# A nanobody against a Planctomycetota phosphoesterase

We start with a nanobody that lies across a strand of its target, a phosphoesterase from a Planctomycetota bacterium, using its framework as well as its CDR loops. Nothing here comes from an experiment: structures and effects on binding are all computed.

Target: MEFVWVVPRSALFPEATPNGFLALEADQLESKLLGPARDEGFFIERRYAETHPEFKQPIPYVAICQEDKVLCLTRLSTQGEKRLHGKKSIGVGGHINPCDQSDGDIFANACHRELHEELILPSDAVLLLTPVGIINDDTSAVGAVHLGLVYRLDASQLNVSIRETDAMAGEFQTLTDLRSLASSPESSFETWSSFLLTSGVLELQTS

Starting nanobody: QVQLQESGGGLVQAGGSLRLSCAASGNINSKGQVGWYRQAPGKEREFVAAIKSNGRRFYADSVKGRFTISRDNAKNTVYLQMNSLKPEDTAVYYCASDFYTYWGQGTQVTVSS

Numbering runs sequentially along each chain, without an antibody scheme. The binder's Q33, Y37 and Y100 hydrogen-bond to the backbone of the target strand running from F42 to E45. CDR2 covers the target's R38 to F42, while binder F47 and W103 meet target I44 and F3, respectively. Each design is compared with the parent sequence, the best one so far.

## Around the target's F42 and F43

We first change Q to E at position 33 and F to Y at position 58. Q33 touches target F42 and F43 and bonds to the F43 backbone; F58 rests against target P8, E40 and F42. Predicted affinity rises, and both substitutions enter the parent sequence. E33 keeps the glutamine's contacts, while Y58 adds hydrogen bonds to target E40, including its backbone. The new hydroxyl is a plausible cause, though the pair shares the credit.

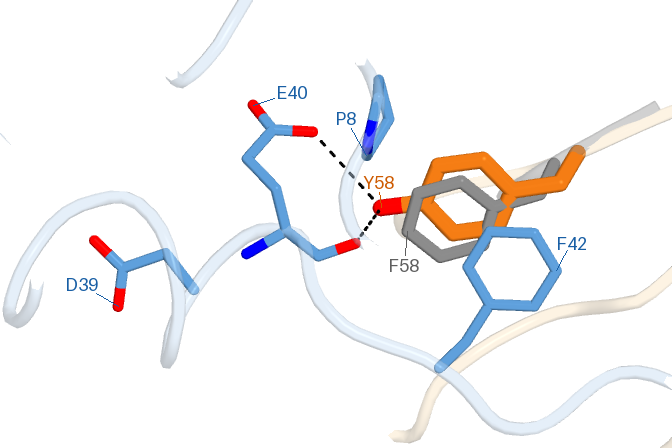
F to Y at position 58, with the old side chain gray, the new one orange, and target P8, D39, E40 and F42 blue. In every panel, a dashed line is a polar contact in that particular model; only those that persist from model to model count as bonds in the text.

Next is Y to F at position 100, in CDR3. The tyrosine lies against target F3 and F43 and bonds to the F43 backbone. Predicted affinity falls sharply, and the model cannot place the nanobody reliably. Only a hydroxyl has gone, which suggests that its hydrogen bond anchors the loop.

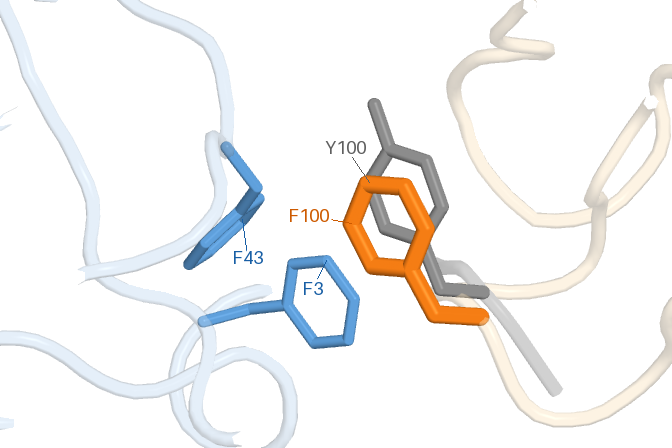
Y to F at position 100, near target F3 and F43.

What about Y to H at position 100, putting a polar ring against those same phenylalanines? Predicted affinity is far lower, again with no dependable binding mode. Histidine can donate a hydrogen bond, but is probably too short to reach the backbone as tyrosine does.

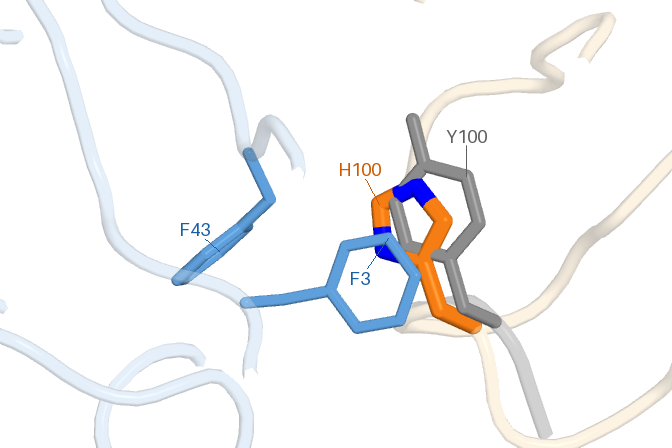
Y to H at position 100, beside target F3 and F43.

## CDR1 and CDR2 along the target's R38 to F43

Now take R to S at position 56, where the arginine forms a salt bridge with target E40. Predicted affinity is essentially unchanged, and the parent sequence stays. Serine only grazes target D39 and E40, so the bridge seems to contribute little, perhaps because water competes for both charges.

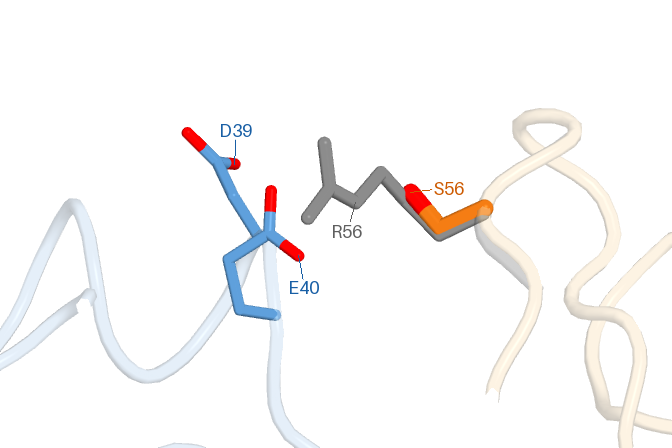
R to S at position 56, with target D39 and E40.

We turn to E to K at position 33. The glutamate touches target F42 and F43 and bonds to the F43 backbone. This substitution is predicted to destabilize the complex severely, leaving its arrangement uncertain. A likely reason is that glutamate accepts a hydrogen bond from the backbone, which lysine's amino group cannot do.

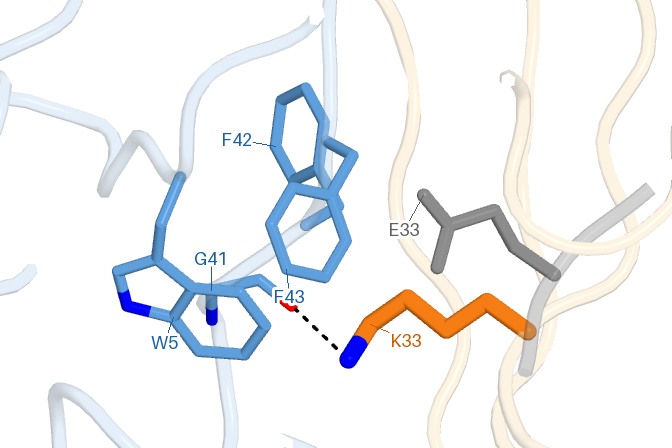
E to K at position 33, among target W5, G41, F42 and F43.

E to D at position 33 offers that same stretch of backbone an acid one carbon shorter. Predicted affinity falls steeply, and no convincing complex emerges. Charge alone is evidently insufficient; the side chain probably needs glutamate's reach.

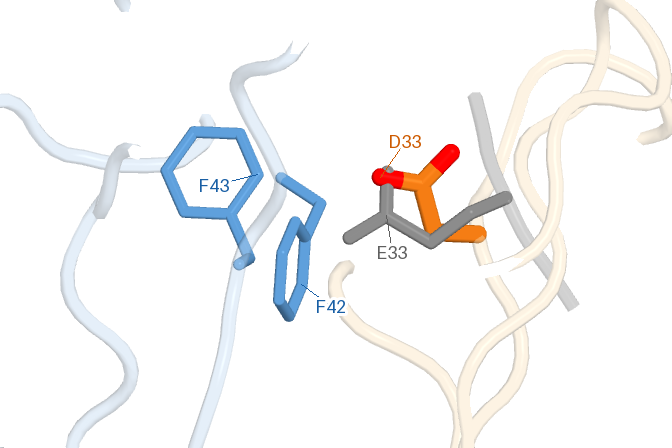
E to D at position 33, next to target F42 and F43.

The next design combines R to E at position 56 with Y to R at position 58. Both old residues engage target E40, and the tyrosine also covers target P8 and F42. Predicted affinity is much lower, with no trustworthy placement. E56 may be repelled by target D39 and E40, and R58 gives up the ring, but we cannot separate these effects.

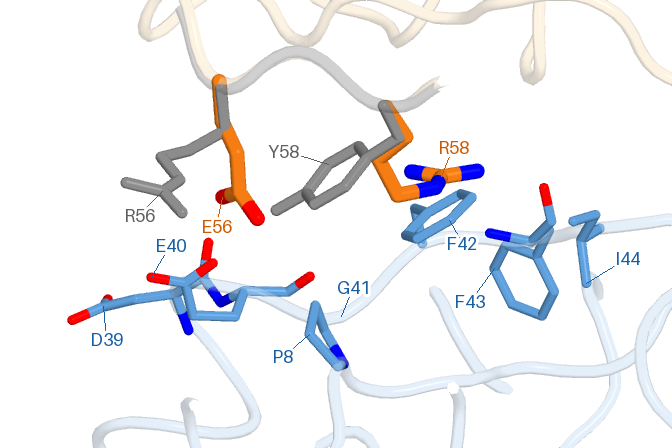
Y to R at position 58 and R to E at position 56, laid onto the parent's pose near target P8, D39, E40 and F42.

Consider E to R at position 33 together with K to R at position 52. E33 bonds to the target's F43 backbone, and K52 to the backbone of target R38, D39 and G41. The pair is predicted to destabilize the complex greatly, and the model settles on no clear fit. Losing the acceptor at 33 could be enough, so arginine at 52 cannot be judged separately.

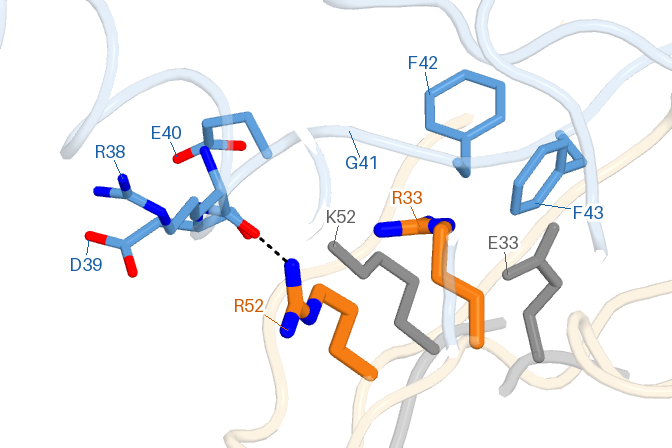
K to R at position 52 and E to R at position 33, along target R38 to F43.

## The CDR3 edge and the CDR2 turn

In CDR3 we try F to Y at position 99, whose ring touches target F43 and Q101. Predicted affinity is higher, and Y99 is carried forward. Tyrosine meets the same residues without a new hydrogen bond, so the contacts do not explain the gain. Its hydroxyl may simply suit a partly exposed edge.

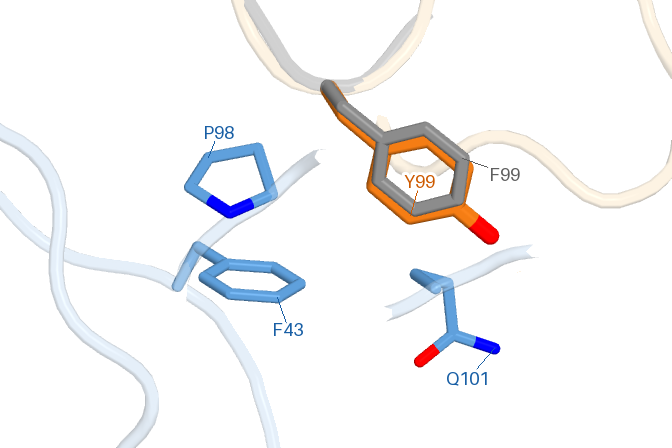
F to Y at position 99, with target F43, P98 and Q101.

Then comes K to D at position 52, replacing the lysine that bonds to the backbone of target R38, D39 and G41. Predicted affinity falls heavily, and the docking becomes unreliable. Backbone carbonyls at the end of a helix favor a positive hydrogen-bond donor, and a short acid would probably be repelled.

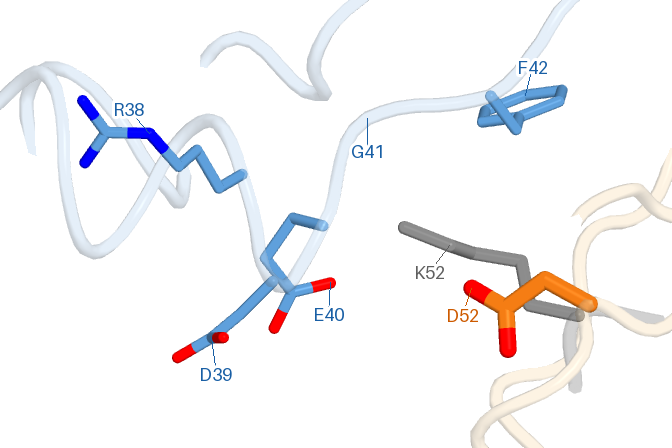
K to D at position 52, laid onto the parent's pose beside target R38 to F42.

Next door, S to G at position 53 changes a residue that makes no lasting contact with the target. The substitution is predicted to stabilize the complex and joins the parent sequence. Glycine makes no such contact either, but binder K52 now touches target E40 and gives up its bond to D39, while binder E33 keeps its bond to target F43 with less packing. Glycine may ease the CDR2 turn, though these shifts offer no clear explanation.

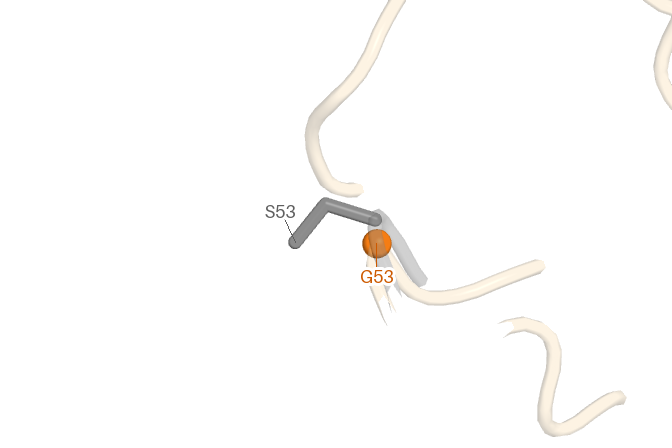
S to G at position 53, with no target residue close enough to draw.

## The patch at target P8, E40 and F42, and the flanking loops

We now restore two starting residues, with E to Q at position 33 and Y to F at position 58. E33 bonds to the target's F43 backbone, and Y58 to target E40. Predicted affinity is far lower. Q33 keeps the backbone bond and F58 still touches target P8, E40 and F42, but the hydrogen bonds from 58 disappear. That points toward the hydroxyl, without excluding a role for the charge at 33.

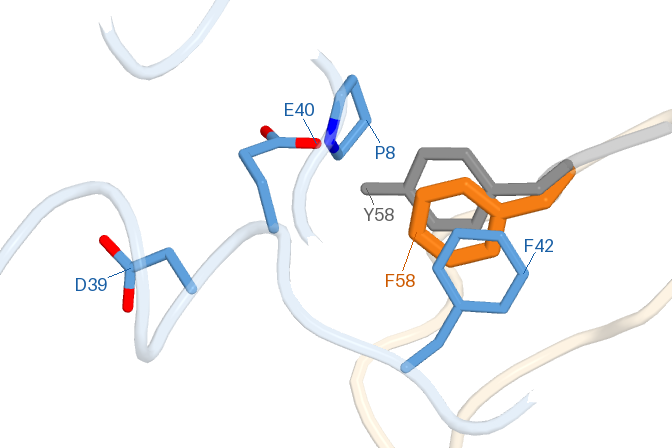
Y to F at position 58, facing target P8, D39, E40 and F42.

Y to S at position 58 puts a small alcohol where the ring covers target P8, E40 and F42. Predicted affinity falls a long way, and the nanobody's position is left in doubt. Serine presumably can neither fill the space nor carry its hydroxyl out to E40.

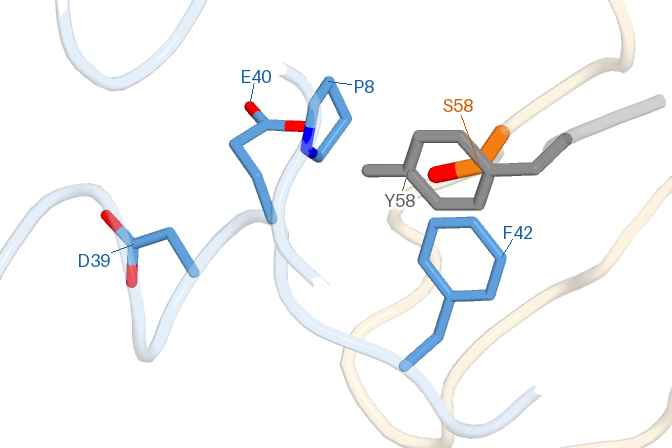
Y to S at position 58, by target P8, D39, E40 and F42.

Another design pairs N to A at position 54 with Y to K at position 99. N54 bonds to the target's D39 backbone; Y99 touches target F43, P98 and Q101. Together they are predicted to destabilize the complex strongly. A54 loses hold of the target, and K99 stays by P98 and bonds to the Q101 backbone but leaves F43. Either loss could be responsible.

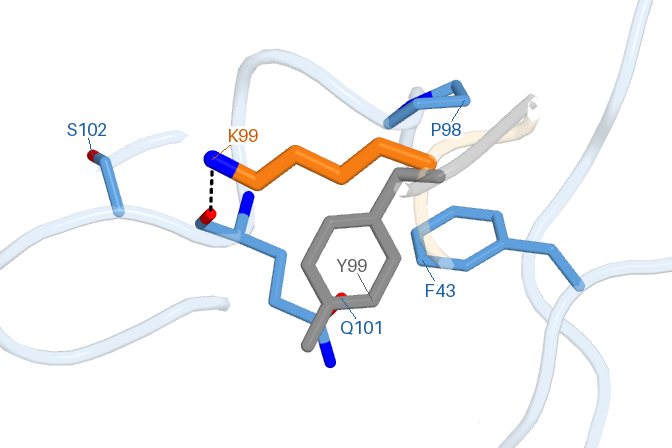
Y to K at position 99, near target F43, P98, Q101 and S102.

With Y to M at position 58, a flexible chain replaces the ring that touches target P8 and F42 and bonds to E40. Predicted affinity is lower. Methionine keeps P8 and F42 and reaches target V6 and F55, but loses E40. The added hydrophobic contact apparently does not make up for the polar bonds.

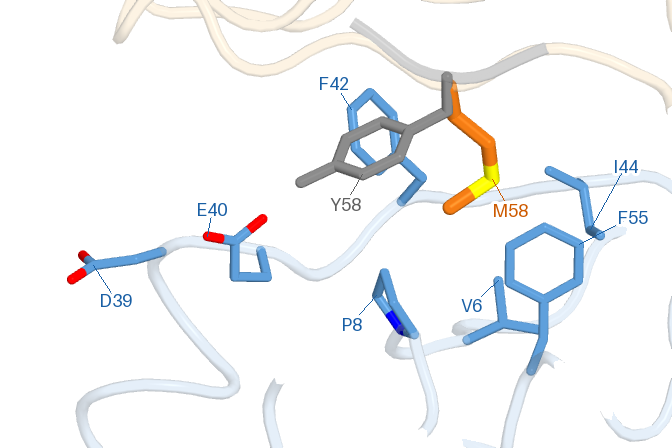
M replaces Y at position 58, among target V6, P8, E40, F42 and F55.

Now we make S to I at position 30 and Y to H at position 58. S30 has no consistent partner on the target, while Y58 bonds to target E40. Predicted affinity holds about level, and the parent sequence is retained. I30 also stays clear of the target. H58 keeps the packing and the bond to the E40 backbone, and binder R56 gains a salt bridge with target D39. A ring with a donor seems to serve here, although histidine is not tested alone.

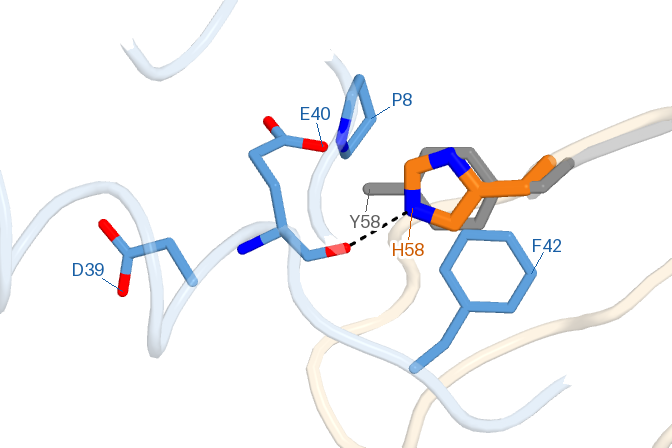
Y to H at position 58, against target P8, D39, E40 and F42.

We also try E to F at position 33 with Y to F at position 58, replacing side chains that bond to target F43 and E40, respectively. Predicted affinity falls sharply, with no credible bound structure. Neither phenylalanine can make those bonds, and the bulk at 33 may add crowding.

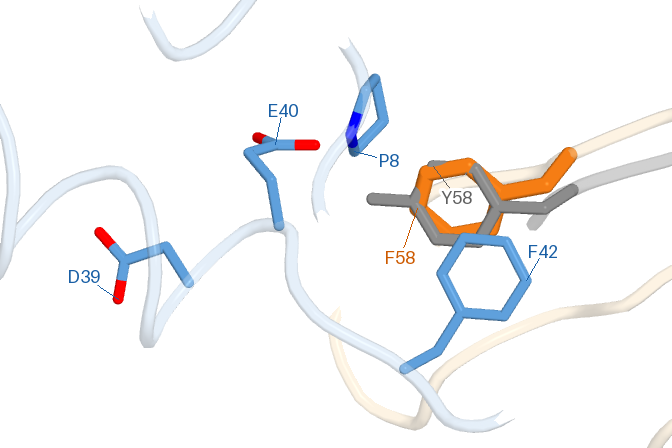
Y to F at position 58, shown with target P8, D39, E40 and F42.

## What this surface asks of a binder

The best design carries E33, G53, Y58 and Y99. Its predicted affinity is much higher than the starting nanobody's, and its interface is modelled with confidence.

Final nanobody: QVQLQESGGGLVQAGGSLRLSCAASGNINSKGEVGWYRQAPGKEREFVAAIKGNGRRYYADSVKGRFTISRDNAKNTVYLQMNSLKPEDTAVYYCASDYYTYWGQGTQVTVSS

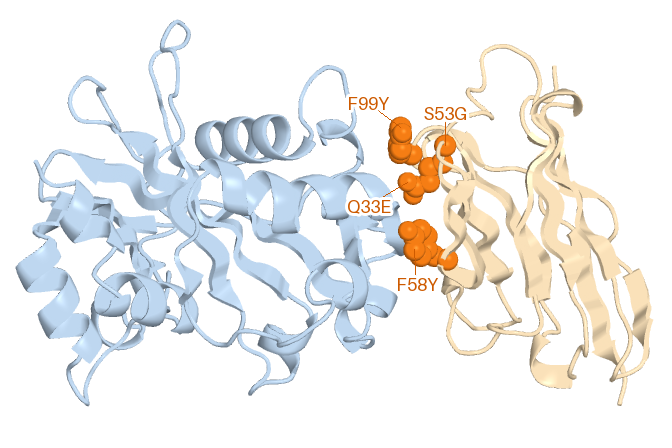
The final complex, with the target pale blue, the binder pale orange, and side chains that differ from the start as orange spheres.

The predictions favor side chains that reach the target's exposed backbone while covering its nonpolar residues. At the target's F43, that means an acceptor of glutamate's length at binder position 33 and tyrosine at 100. The target's helix end around R38 to G41 suits lysine at 52, with glycine beside it at 53. Over target P8, E40 and F42, position 58 favors a ring with a donor: tyrosine, or possibly histidine. Tyrosine is also preferred at 99, while the salt bridge from 56 looks dispensable. The framework contacts, including Y37 and F47, persist but are untested.

The predictions argue against shortening or reversing the charge at 33, placing an acid at 52, replacing the tyrosine at 100 even with a similar ring, and giving up the ring or its donor at 58.